# Side-chain replacements in a nanobody against thioredoxin domain-containing protein 17

The target was thioredoxin domain-containing protein 17 from calyptrate flies, and the binder was a nanobody.

Target sequence: MVRLEYTKGFDGFEKSISQLAQNNAKLFVYFTGEKDDKGVSWCPDCNVAGPKVEAAVKEFAGDDATFLTVDVGNRPFWKDMKNPFREDSRLKLMVIPTLIRWKTVIRLEGDQCEKPDLLEMFFNED

Starting nanobody: EVQLQESGGGLVQAGGSLRLSCAASGRTSGIYFMGWFRQAPGKEREFVAEINIRDGNTYYADSVKGRFTISRDNAKNTVYLQMNSLKPEDTAVYYCAADSGSGSLAEYWGQGTQVTVSS

In silico complex, binder last:
Amino acid sequence: MVRLEYTKGFDGFEKSISQLAQNNAKLFVYFTGEKDDKGVSWCPDCNVAGPKVEAAVKEFAGDDATFLTVDVGNRPFWKDMKNPFREDSRLKLMVIPTLIRWKTVIRLEGDQCEKPDLLEMFFNED
Amino acid sequence: EVQLQESGGGLVQAGGSLRLSCAASGRTSGIYFMGWFRQAPGKEREFVAEINIRDGNTYYADSVKGRFTISRDNAKNTVYLQMNSLKPEDTAVYYCAADSGSGSLAEYWGQGTQVTVSS
Repeated sequence: MVRLEYTKGFDGFEKSISQLAQNNAKLFVYFTGEKDDKGVSWCPDCNVAGPKVEAAVKEFAGDDATFLTVDVGNRPFWKDMKNPFREDSRLKLMVIPTLIRWKTVIRLEGDQCEKPDLLEMFFNED
Repeated sequence: EVQLQESGGGLVQAGGSLRLSCAASGRTSGIYFMGWFRQAPGKEREFVAEINIRDGNTYYADSVKGRFTISRDNAKNTVYLQMNSLKPEDTAVYYCAADSGSGSLAEYWGQGTQVTVSS
């Protein structure tokens, strides 16, 4: 089974990525918006993509991979133009949800994250 | 395509109040969020307040929380920003913004309305 990891905020992202990337294993990173106490994100596209991403991870991500979920925070933080996720040169995160295969150019953005064929390709590619 | 029209800007004394309006027209059926950014001279545009026009949830920048209130009138495709206890640092051009919930910053912008708070 794929290793599932979770972190919140930019500091949590940096700590998690520095630890997980050392292994040279496949590392998938999923950026999504904060959920309320009912499990609903302020990000409508994230609510649509979330269940589909979860299903694709279970079906296609290999046992040697890690899937890191990064909660980018609340809506006001996301709307800050100087948001560290937006400014980070490795990320340049302009939209969520976003999936990145870490240390590659492979990523899915926005409504691509809800497309089953794109998700299969994203997780299943060697 | 969506058009946004602001109104209600002007000059007000510190401690005073203003109410901004933003009316949306065009293909508004895909819009999830409407709200306000502002830009003071020599500064970057910054988030002020936003409302999810479908569920009514509101979001505020820390600098305006407790002083500004955003509300909606969906029958008119309009949002309002009630600005109370205004300070000189609230002086800026206020821009209405809207987006479809893609998680982007904003997809549509108004032309802006000047708010000036005198000391």

The site on the target centred on W42–V48, R75–R86 and the M94–I96 loop, mixing charged and nonpolar side chains. Numbering ran sequentially along each chain, without an antibody scheme. All structures and binding outcomes here were computed, and none was measured. Each candidate made replacements in the template, the best nanobody so far, and was compared with it.

## Candidate 1: S102D/G103F

In CDR3, S102 grazed target D45, V95 and I96, and the G103 backbone hydrogen-bonded to target W78. The S102D/G103F mutation severely compromised predicted affinity.

D102 lay against target D45, while F103 lost the hydrogen bond. Repulsion between the two carboxylates plausibly contributed, though the replacements were not separated.

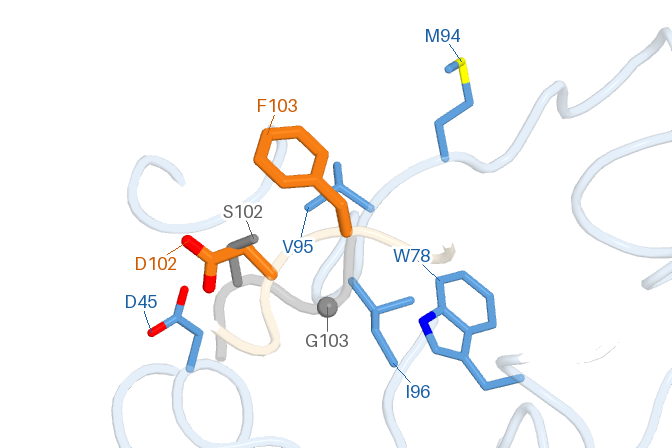
S102D/G103F near target D45, W78 and M94–I96, with old side chains gray, new ones orange and target residues blue. These views use one predicted model apiece and draw its polar contacts as dashes; a bond that most other predictions lack is treated as absent in the text.

## Candidate 2: G103S/L105G

G103 bonded to target W78, while L105, also in CDR3, touched target K79 and M81 and made a backbone hydrogen bond to K79. Scoring G103S/L105G suggested poorer binding in the model.

S103 kept its bond and reached target W42, but G105 held no lasting contact. Losing the leucine was the likelier cost.

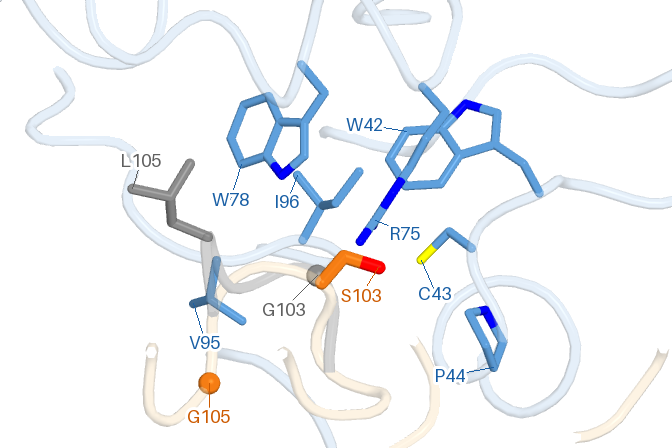
G103S/L105G with target W42–P44, R75, W78, V95 and I96.

## Candidate 3: F33L/S102T

F33 in CDR1 rested against target P44 and R75, and S102 lay near target D45. The model said F33L/S102T greatly weakened the interface.

No reliable binding pose emerged. Leucine may have been a poor substitute for the flat ring against proline and arginine, but the branched threonine could also have mattered.

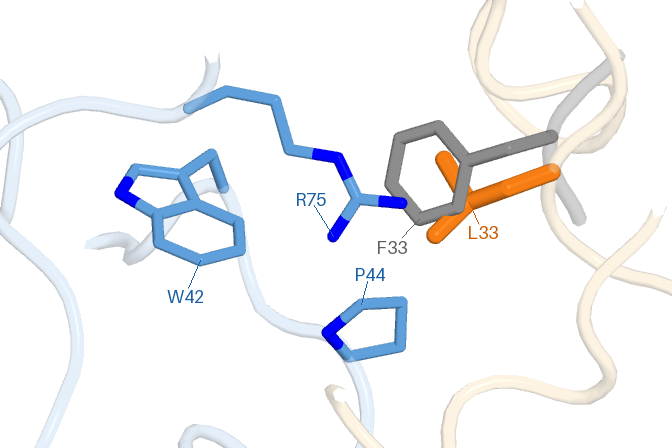
F33L beside target W42, P44 and R75.

## Candidate 4: G103Y

G103 met target W78 through its backbone alone. Following G103Y, the binder was expected to bind about as tightly as the template, which was retained.

Y103 preserved that bond and touched target V95. Binder S102 and S104 gained contacts, while L105 lost its packing against target K79. Since a ring was tolerated here, S102D became the stronger suspect in candidate 1.

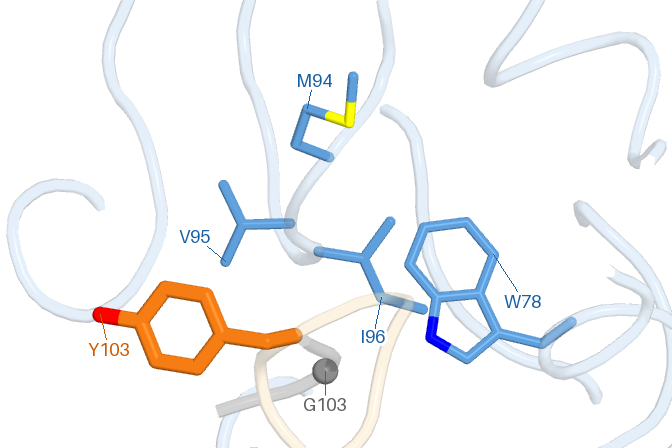
G103Y beside target W78 and M94–I96.

## Candidate 5: Y59M

Y59 in CDR2 nestled against target W42, R75 and P76. Under Y59M, predicted binding was far worse.

The binder could not be placed with confidence. A flexible thioether probably could not cover this patch as a broad ring did.

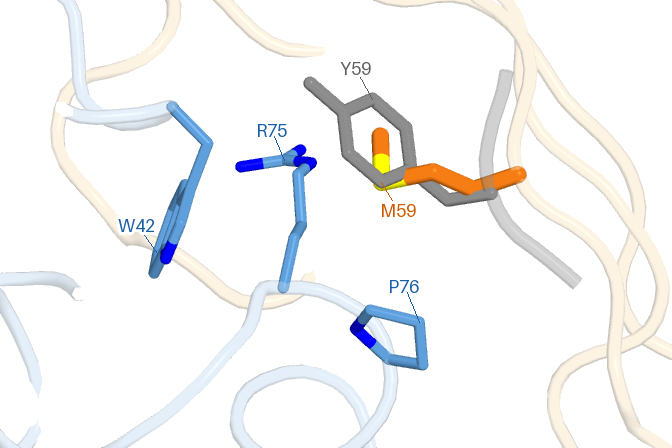
Y59M beside target W42, R75 and P76.

## Candidate 6: E50W

E50 in CDR2 formed salt bridges with target R75 and K79. The E50W mutation sharply reduced computed affinity.

The complex had no trustworthy geometry. Tryptophan removed a countercharge for these basic residues and added bulk, either of which could have been responsible.

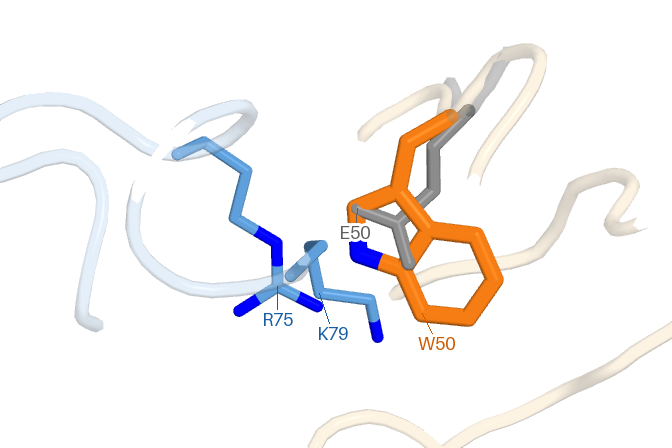
E50W laid onto the template's pose, with target R75 and K79.

## Candidate 7: L105N

L105 lay against target K79 and M81. Scoring L105N pointed to poorer predicted binding.

N105 still touched M81 but lost both the packing and the backbone bond with K79. Together with candidate 2, this suggested that the methionine and the lysine's hydrocarbon stem suited a nonpolar partner of leucine's size.

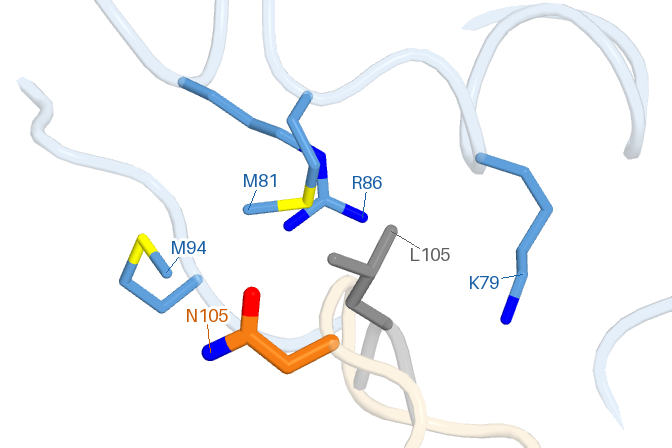
L105N among target K79, M81, R86 and M94.

## Candidate 8: D99W

D99 in CDR3 paired with the positive charges of target R75 and K79. According to the model, D99W left the interface much weaker.

No dependable pose was found. As at binder position 50, the basic patch appeared to favor an acid over a bulky neutral ring.

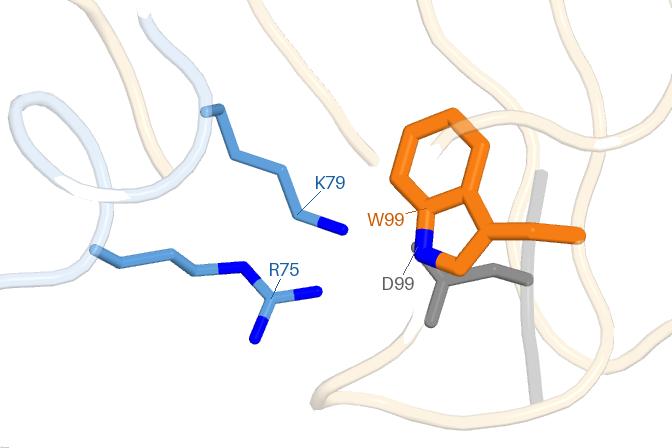
D99W beside target R75 and K79.

## Candidate 9: G30S

G30 in CDR1 made no persistent contact with the target. Following G30S, the nanobody was predicted to bind about as tightly as before, and the replacement was not kept.

S30 also stayed clear of the target, which probably explained the indifference.

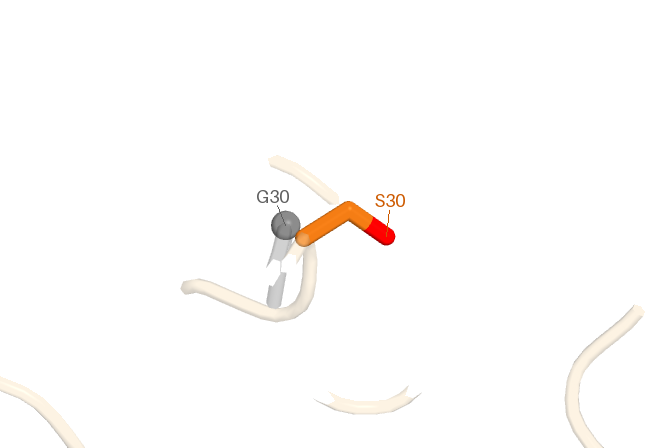
G30S, with no target residue near enough to draw.

## Candidate 10: Y59L

The template's Y59 ring covered target W42, R75 and P76. Under Y59L, modelled binding was much worse.

The pose was again uncertain. With neither leucine nor methionine serving, hydrophobicity alone seemed insufficient, and tyrosine's ring or hydroxyl probably mattered.

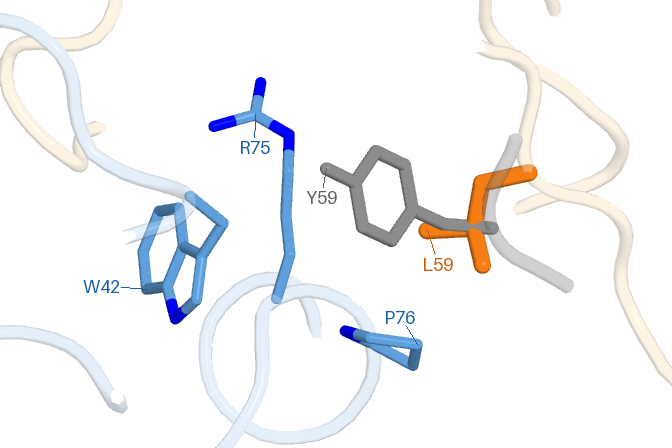
Y59L beside target W42, R75 and P76.

## Candidate 11: F33W/S102Y

F33 contacted target P44 and R75, while S102 skimmed target D45, V95 and I96. The F33W/S102Y mutation heavily compromised predicted affinity.

The model settled on no convincing arrangement. Both side chains grew, so crowding was possible, but neither could be singled out.

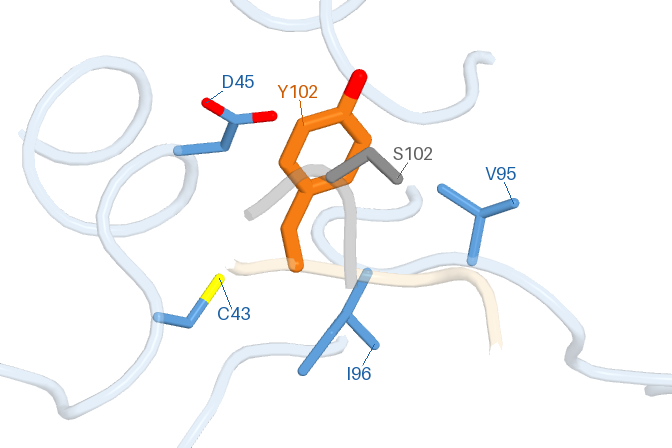
S102Y near target C43, D45, V95 and I96.

## Candidate 12: G101F

G101 in CDR3 shared a backbone-to-backbone hydrogen bond with target D45. Scoring G101F suggested better binding in the model, and this candidate became the template.

F101 itself only brushed D45. However, binder S102 now touched target P44 and bonded to the D45 backbone, and framework F37 reached target M81. The benefit may have been indirect, with the loop settling differently once a flexible glycine was gone.

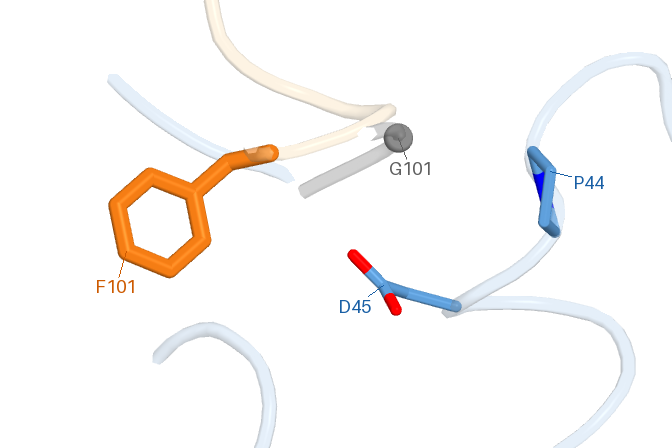
G101F beside target P44 and D45.

## Candidate 13: N52H/L105Y

N52 in CDR2 lightly touched target P44, and L105 now lay against target K79, M81 and R86. The model said N52H/L105Y weakened the interface drastically.

Without a credible pose, contacts could not explain the result. Tyrosine may have been too large for the leucine's niche, though the histidine could not be excluded.

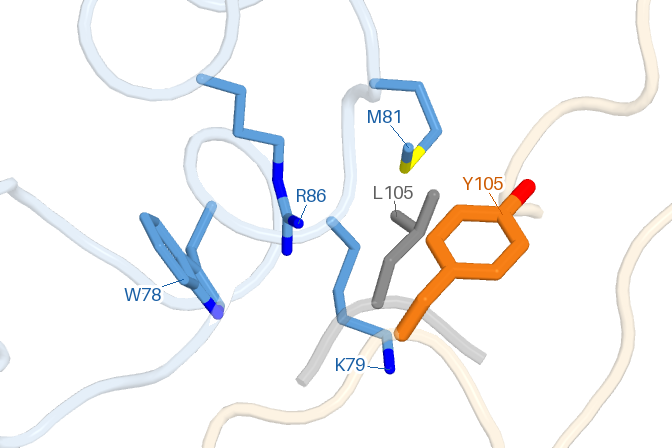
L105Y among target W78, K79, M81 and R86.

## Candidate 14: Y32W

Y32 in CDR1 leaned on target P44. Following Y32W, the binder was expected to bind more tightly, and the replacement joined G101F in the template.

W32 kept the P44 contact, and binder F101 gained one with target P97. The larger indole plausibly covered the proline better.

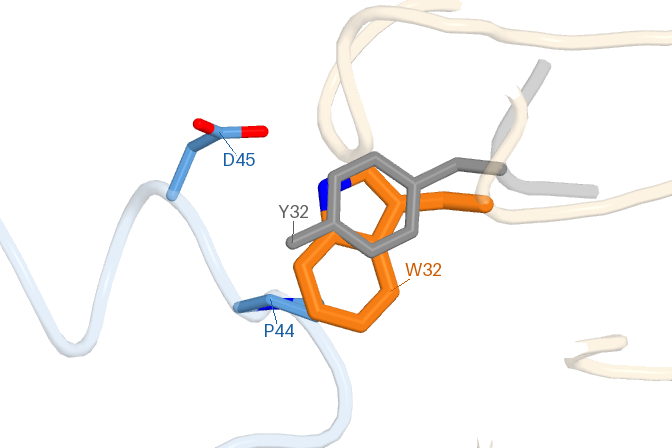
Y32W beside target P44 and D45.

## Candidate 15: S100G/G103S

In CDR3, S100 scarcely reached target D45, while the G103 backbone bonded to target W78 and I96. Under S100G/G103S, computed binding was better, and both replacements entered the template.

S103 kept those bonds, added a hydrogen bond to target R75 and fitted against target W42, C43 and I96. G100 had no stable contact. Binder F101 traded target V95 for P44, V48 and a backbone bond with D45. Binder D99 lost its salt bridge to target K79, and framework E44 its packing against target K82. The small hydroxyl side chain at 103 seemed to suit its partly polar recess, but added flexibility at 100 may also have helped.

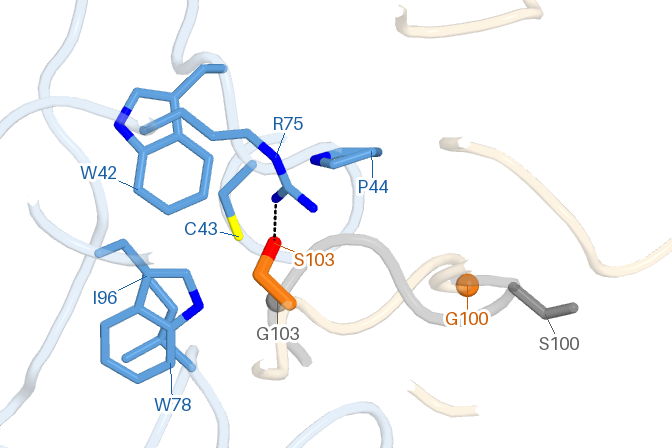
S100G/G103S with target W42–P44, R75, W78 and I96.

## Candidate 16: S102M

S102 now hydrogen-bonded to target D45 and the backbone of target D111. The S102M mutation cut predicted affinity steeply and was not kept.

M102 lay against target V95 and G110 without either bond. Binder D99 regained its bridge to target K79, but F37 and E50 lost some packing. Nonpolar contact apparently could not replace a compact hydrogen-bond donor.

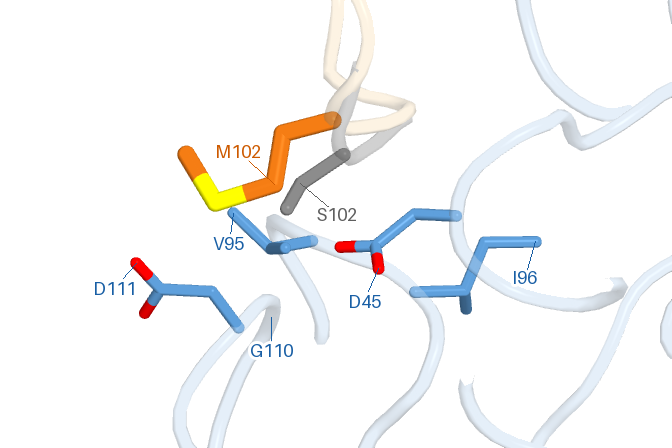
S102M among target D45, V95, I96, G110 and D111.

## The resulting design: Y32W/S100G/G101F/G103S

Candidate 15 was the best overall. It was predicted to bind far better than the starting nanobody, with a confidently modelled interface.

Final sequence: EVQLQESGGGLVQAGGSLRLSCAASGRTSGIWFMGWFRQAPGKEREFVAEINIRDGNTYYADSVKGRFTISRDNAKNTVYLQMNSLKPEDTAVYYCAADGFSSSLAEYWGQGTQVTVSS

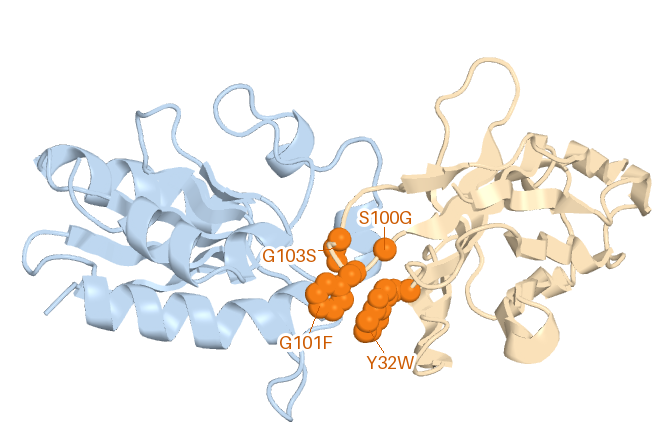
The final complex, with the target pale blue, the binder pale orange and side chains that differ from the start as orange spheres.

## What the predictions favored

The predictions favored acids at binder positions 50 and 99, facing target R75 and K79. Around them they favored aromatic rings: tryptophan at 32 on target P44, tyrosine at 59 on target W42, R75 and P76, and probably phenylalanine at 33, which was only changed in pairs. Framework F37 and F47 also contacted target K79 but were never varied.

In CDR3, they favored phenylalanine at 101, serine at 102 beside target D45, serine at 103 together with glycine at 100, and leucine at 105 against target K79 and M81. They argued against swapping either acid for a bulky ring, making 59 aliphatic, or putting a tiny or polar residue at 105. Every candidate that replaced S102 was predicted to bind far worse, although only methionine was tried alone.